Q: The target is a DUF4252 domain-containing protein from Barnesiella: MLVMKRLYKILITSLLLVGTSVAQAQEGLAIAPLFAGQYNHDKQAVVVLIKGDKLKEYHLSLFRSIAITDRPDDVALFEAAVRADSSKANNSETVKSGNNTIAGYYQLPPASPGGENRFILFRKLSPDDATLIYLEGHTQLDRLIKLFINKKQ

The starting nanobody, numbered sequentially: QVQLVESGGGSVQAGGSLRLSCAASGNIFKRYAMGWFRQAPGKEREGVAALIGYAGLTYYADSVKGRFTVSLDNAKNTVYLQMNSLKPEDTALYYCAAGRNVVVNLDDFLGNADYWGQGTQVTVSA

The predicted pose of the binder on its target:
Amino acid sequence: MLVMKRLYKILITSLLLVGTSVAQAQEGLAIAPLFAGQYNHDKQAVVVLIKGDKLKEYHLSLFRSIAITDRPDDVALFEAAVRADSSKANNSETVKSGNNTIAGYYQLPPASPGGENRFILFRKLSPDDATLIYLEGHTQLDRLIKLFINKKQ
Amino acid sequence: QVQLVESGGGSVQAGGSLRLSCAASGNIFKRYAMGWFRQAPGKEREGVAALIGYAGLTYYADSVKGRFTVSLDNAKNTVYLQMNSLKPEDTALYYCAAGRNVVVNLDDFLGNADYWGQGTQVTVSA
């Protein structure tokens, strides 16, 4: 009884809330497993999923993000996944501090013809802290950098 | 651990403005998404606005879009809700909340918030 409850909760949570959304939105990307649910209940992570009419003014259909804190192994994992996907970019911008790349912003072509552009916005705030943002929409990278990275404060 | 304290509520006439504040203990803007919620008498609590500070993203319920603005003061660890062109329908107890797992479906944020303030009353007379 109790063991079946635990297995049932794990299965339902993994399949219904995150797994299906990740598979549709990010198919074929190295960052996709990061959004599969492993951070949803992590006290050192903030996980955001936004879609639908809330994004219309941004010309986006999907906004996903994970911000992690005090997690050097996860920062390294995020950085490696983003680097793997960066080879797919048709437009990009990187930010460096010395010889180290501390941010990478990438526009990827649609997963299929006629689809929406895909975007990866990654910032390594420190060796232990990072923000990963994944977007889909009919927009361009420089507009998204202005909206989400270089917003005037 | 995290304490949220709302302030700035009060009574105004329709068409007036108020600014609500949500002061937070600790450094929450890196570790939480922030939201404003309200509950009118006899109604369920509903989402008003959200701020994902690390991503620079804000969003609003349709009923307040164009009239309300959420903002963050990092130095004071405080989130604001500027409410303009207030209507009698905006009368409610207003809460701020902080959460680590945010889905834009307002029911999911409401159900997953980690911390809540005690609320501040806003009353808008005709």

A: Every structure and binding outcome here comes from prediction, and none from measurement.

Q: The nanobody's CDR2 Tyr54 lies against target Val46, Ser65, Ala67 and Thr131, hydrogen bonding to Ser65. Where does Tyr54Phe stand relative to the starting design?

A: Far behind in predicted binding, with no reliable pose. Phenylalanine keeps the ring but lacks the hydroxyl, so the bond to Ser65 probably matters.

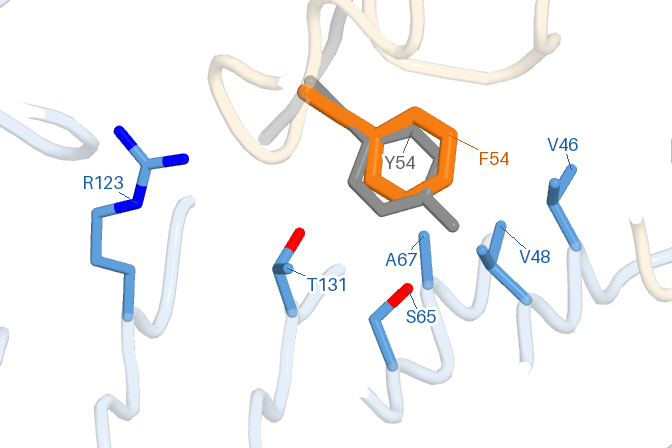
Tyr54Phe near target Val46, Ser65, Ala67 and Thr131, with the old side chain gray, the new one orange and target residues blue. Each close-up shows one of several predicted models, with close polar atoms joined by dashes; the text goes by what most predictions agree on, which may be fewer bonds.

Q: CDR2 Tyr59 rests against target Ile50 and Lys54. Would binding suffer with Tyr59Gly?

A: Yes, severely, in the prediction, and no convincing complex forms. Glycine presumably leaves Ile50 and the hydrocarbon stem of Lys54 uncovered.

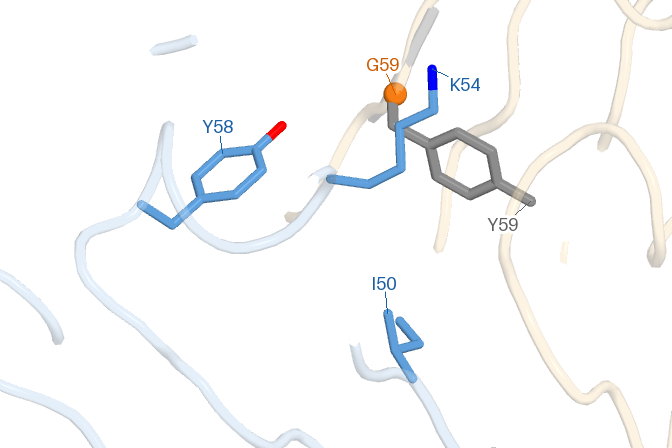
Tyr59Gly with target Ile50, Lys54 and Tyr58.

Q: CDR2 Leu57 nestles among target Ile50, Tyr58, Phe63 and Phe148. Is Leu57Phe bad news for binding?

A: No, predicted binding is about the same, so the parent, meaning the best design so far, stays. The ring keeps those partners and adds target Leu55 as the pose shifts. This hydrophobic patch seems to accommodate extra bulk without rewarding it.

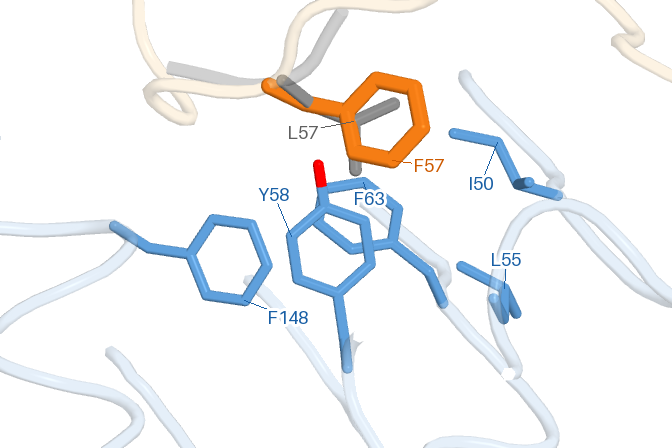
Leu57Phe with target Ile50, Leu55, Tyr58, Phe63 and Phe148.

Q: Could Tyr59Thr, replacing the ring over target Ile50 and Lys54, give a tighter hold?

A: No, the predicted hold is far looser, with no dependable pose. Threonine, like glycine, probably lacks the reach to cover those residues.

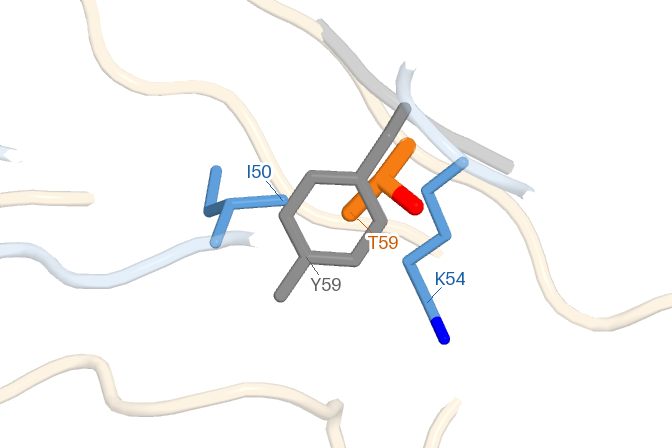
Tyr59Thr with target Ile50 and Lys54.

Q: CDR3 Val102 forms backbone-to-backbone hydrogen bonds with target Val47 and Leu49. Does Val102Leu improve binding?

A: Yes, it is predicted to, and this variant becomes the parent. Leucine makes the same bonds along the target strand, so the contacts don't explain the gain.

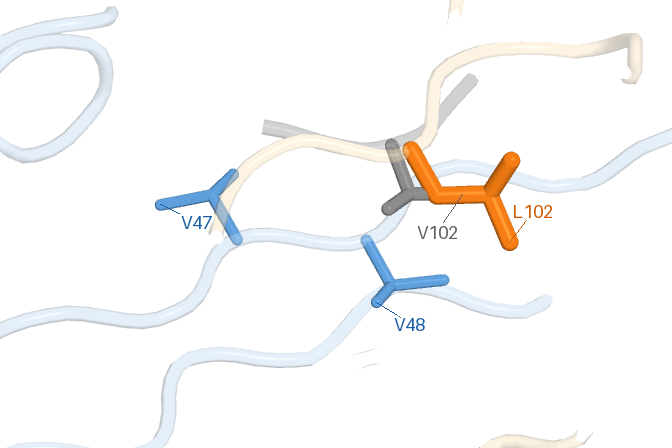
Val102Leu with target Val47 and Val48.

Q: CDR3 Arg100 leans on target Lys43 and Val46 and pairs its backbone with Val47. Where does Arg100Glu stand against the parent?

A: Far behind in predicted binding, without a trustworthy pose. Glutamate is shorter and may lose packing, and its negative charge may sit badly near target Asp42.

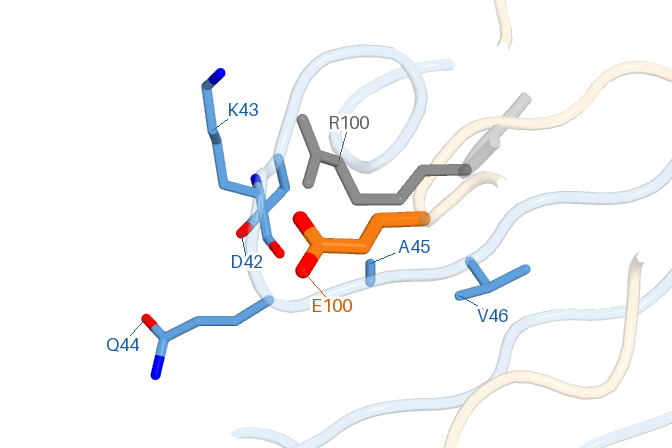
Arg100Glu with target Asp42, Lys43, Gln44, Ala45 and Val46.

Q: CDR3 Asn101 hydrogen bonds to the backbone of target Asn40. Would binding suffer with Asn101Pro?

A: Yes, predicted binding falls sharply, and no pose is credible. Proline restricts the backbone, probably disturbing the strand pairing made by its neighbors on both sides.

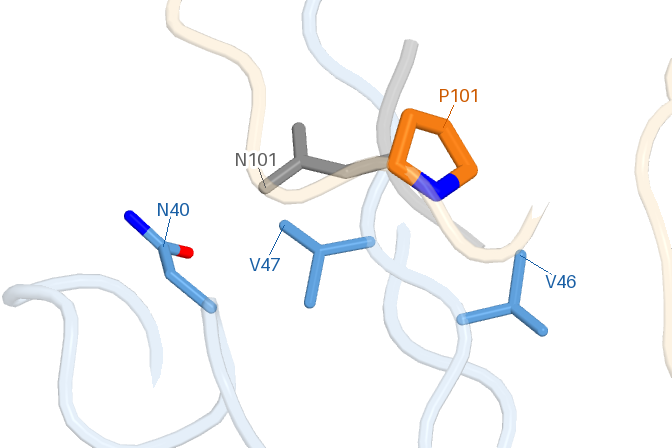
Asn101Pro laid onto the parent's pose, with target Asn40, Val46 and Val47.

Q: Leu102 pairs through its backbone with target Val47 and Leu49. Is Leu102Lys bad news?

A: Yes, modelled binding is far worse, with no settled pose. Lysine could make the same backbone bonds, so the likely trouble is a charge in hydrophobic surroundings that accept valine and leucine.

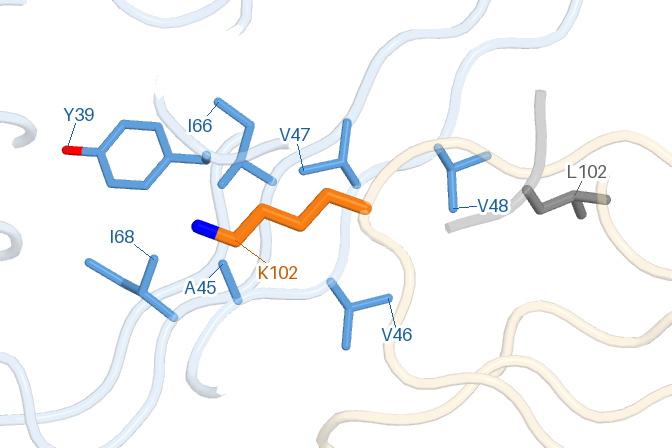
Leu102Lys laid onto the parent's pose, with target residues including Tyr39, Val47, Ile66 and Ile68.

Q: CDR2 Gly53 only grazes target Gln153. Could Gly53Ile tighten the hold?

A: No, the computed hold is much looser, and no clear pose emerges. That faint contact explains little. A bulky, branched residue may distort the loop that presents Tyr54.

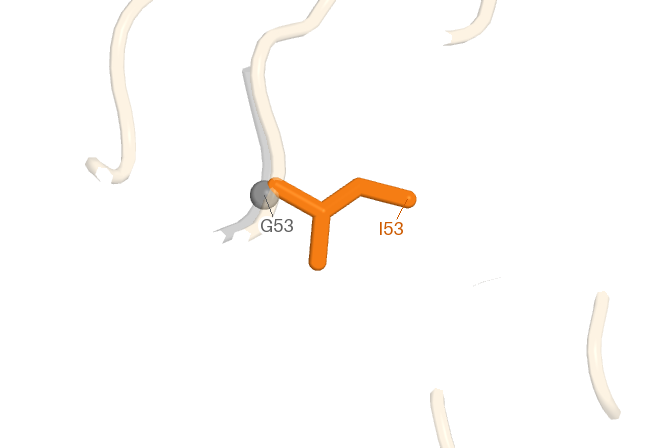
Gly53Ile, with no target residue close enough to be drawn.

Q: In this parent, Leu57 touches target Tyr58, Phe63 and Phe148. Does Leu57Ile improve binding?

A: No, predicted binding is far worse, and the placement is unreliable. Leucine and phenylalanine both branch farther from the backbone than isoleucine, so shape seems to matter as well as hydrophobicity.

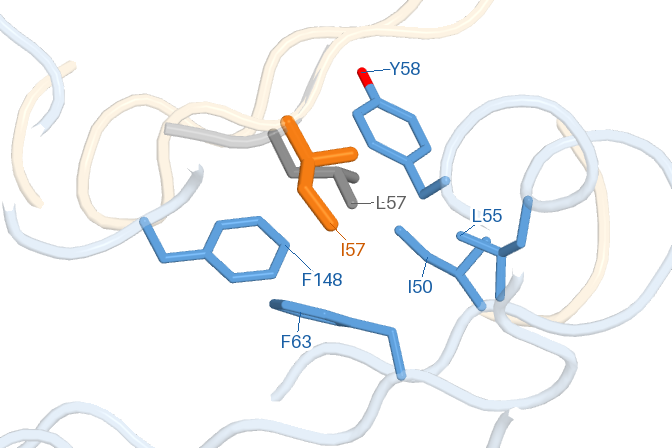
Leu57Ile with target Ile50, Leu55, Tyr58, Phe63 and Phe148.

Q: Where does Asn101Leu, replacing the residue bonded to target Asn40's backbone, stand against the parent?

A: Ahead in predicted binding, and it is carried forward alongside Leu102. Leucine gives up the hydrogen bond and settles against target Asn40 and Val47, while nanobody Arg31 gains contact with target Thr69. Nonpolar packing seems worth more than that bond, provided the backbone avoids proline's constraints.

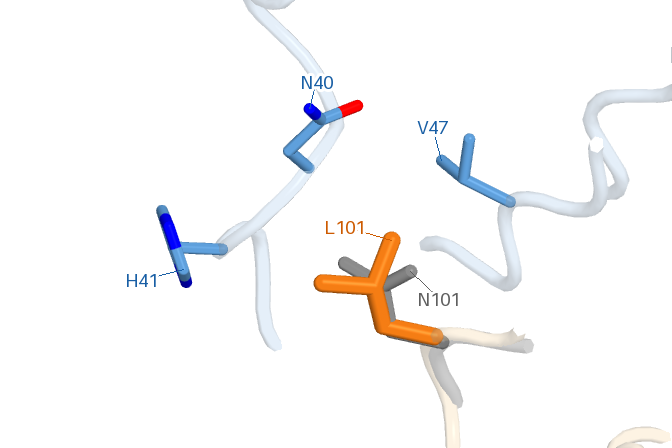
Asn101Leu with target Asn40, His41 and Val47.

Q: CDR2 Ala55 sits against target Phe63. Would binding suffer with Ala55Leu?

A: Yes, heavily, according to the prediction, which finds no reliable complex. The space beside Phe63 probably fits a methyl group but little more.

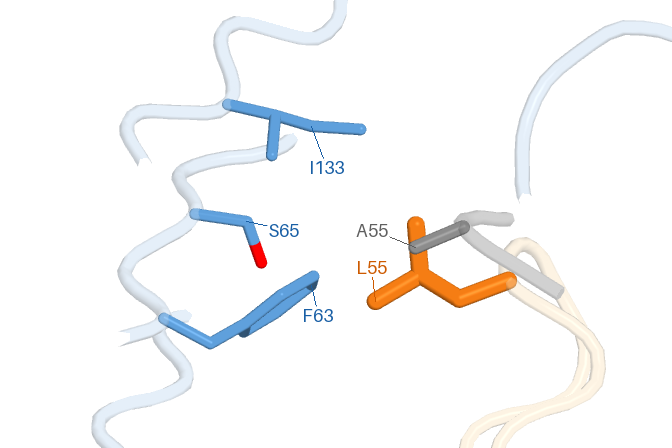
Ala55Leu with target Phe63, Ser65 and Ile133.

Q: CDR1 Ala33 hardly reaches target Val46 and Val48. Is Ala33Ile bad news?

A: No, predicted binding rises greatly, making this the new parent. Isoleucine presses against both valines, probably filling a hydrophobic gap. Nanobody Asp62 also gains a salt bridge to target Lys54, and Leu102 meets target Ile50. Nanobody Arg31 loses its contact with target Thr69, and nanobody Thr58 its backbone hydrogen bond to target Tyr58.

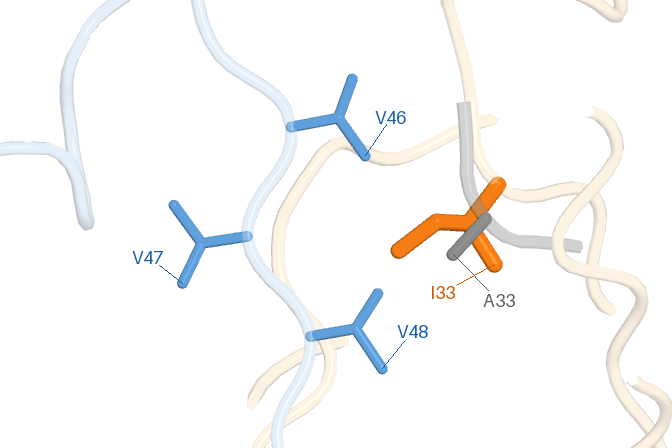
Ala33Ile with target Val46, Val47 and Val48.

Q: Arg100 now hydrogen bonds to target Asp42's backbone, besides touching Lys43 and Val46 and pairing with Val47. Could Arg100Glu tighten the hold in this parent?

A: No, the predicted hold is again far looser, with no convincing pose. Glutamate's side chain cannot donate a hydrogen bond as arginine's can, and the gains elsewhere apparently don't compensate for the swap.

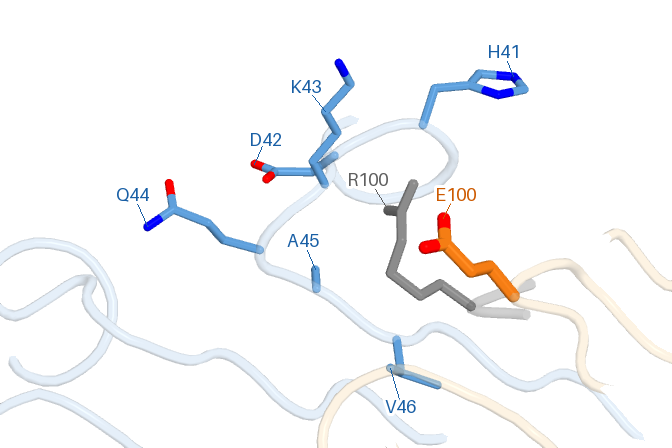
Arg100Glu with target His41, Asp42, Lys43, Val46 and their neighbors.

Q: The backbone of CDR2 Gly56 hydrogen bonds to target Lys151. Does Gly56Ala improve binding?

A: No, it is predicted to be roughly neutral, and the parent stays. Alanine rests against Lys151 in place of the bond, apparently an even trade.

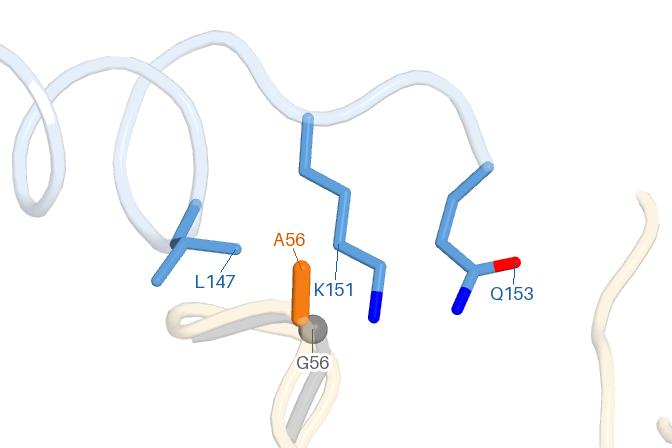
Gly56Ala with target Leu147, Lys151 and Gln153.

Q: CDR1 Tyr32 just brushes target Val46. Where does Tyr32Phe stand?

A: About level in predicted binding, so it isn't kept. Phenylalanine brushes Val46 just as lightly, suggesting that this hydroxyl contributes little.

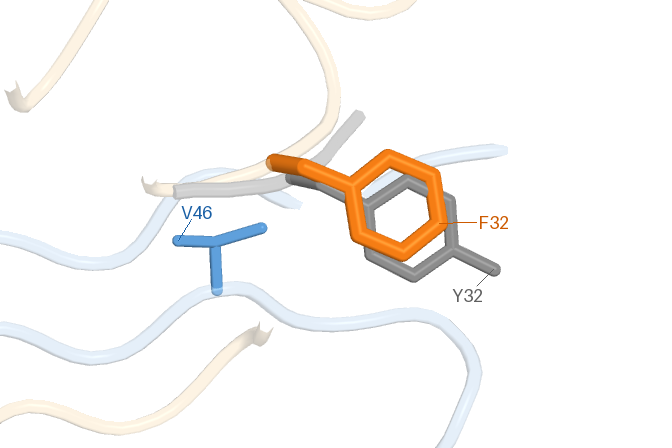
Tyr32Phe with target Val46.

Q: Ile33 presses on target Val46 and Val48. Would binding suffer with Ile33Val?

A: Yes, predicted binding drops, and isoleucine stays. Valine, one carbon smaller, scarcely reaches either residue, much like alanine, which suggests that reach matters here. Nanobody Leu57 also loses target Ile50. New contacts, nanobody Lys65 in a salt bridge with target Glu57 and Leu102 against target Val48, don't make up the difference.

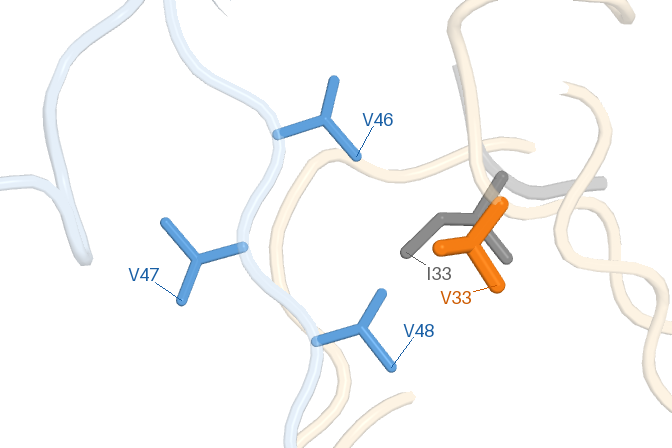
Ile33Val with target Val46, Val47 and Val48.

Q: Is Gly56Arg, at the residue whose backbone bonds to target Lys151, bad news?

A: No, predicted binding holds about steady, and the parent is unchanged. Arginine lies against Lys151 and hydrogen bonds to target Ile149's backbone instead. With alanine also tolerated, this position seems to have room to spare.

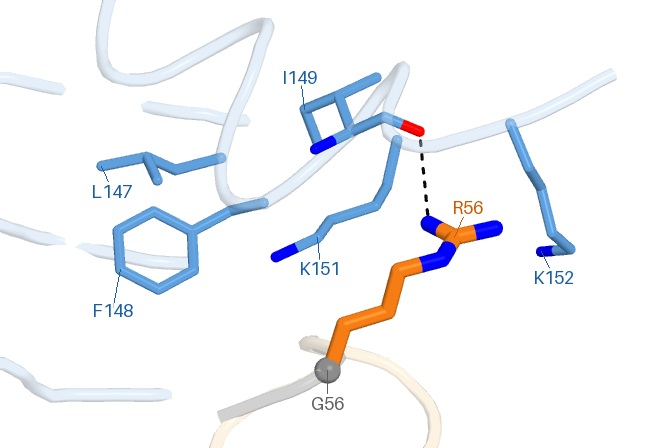
Gly56Arg with target Leu147, Phe148, Ile149, Lys151 and Lys152.

Q: Which design is best overall?

A: The one carrying Val102Leu, Asn101Leu and Ala33Ile. It has a confidently modelled interface and is predicted to bind far better than the start.

Its sequence is: QVQLVESGGGSVQAGGSLRLSCAASGNIFKRYIMGWFRQAPGKEREGVAALIGYAGLTYYADSVKGRFTVSLDNAKNTVYLQMNSLKPEDTALYYCAAGRLLVVNLDDFLGNADYWGQGTQVTVSA

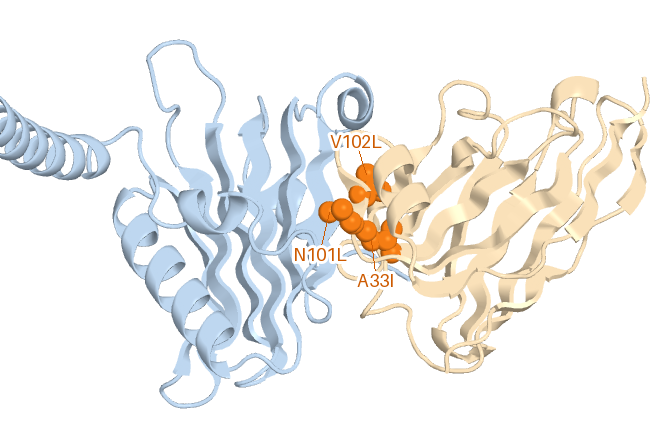
The final complex, with the target pale blue, the nanobody pale orange and side chains that differ from the start as orange spheres.

Q: What does this target want from a binder?

A: The predictions favor backbone pairing with the target strand at Val47 and Leu49, supplied by CDR3 positions 100, 102 and 104, with hydrophobic packing around it. That means leucines at nanobody positions 101 and 102, and isoleucine at 33, long enough to reach target Val46 and Val48. Arginine at 100 suits the target loop at Asp42 and Lys43.

In CDR2, they favor Tyr54 with its hydroxyl for target Ser65, Tyr59 covering target Ile50 and Lys54, and leucine or phenylalanine at 57 against the target's aromatic patch. Glycine at 53 and alanine at 55 are best kept small, while 56 accepts alanine or arginine and 32 accepts phenylalanine.

They disfavor glutamate at 100, proline at 101, lysine at 102, isoleucine at 57, bulk at 53 or 55, losing the hydroxyl at 54, and shortening the side chains at 33 or 59.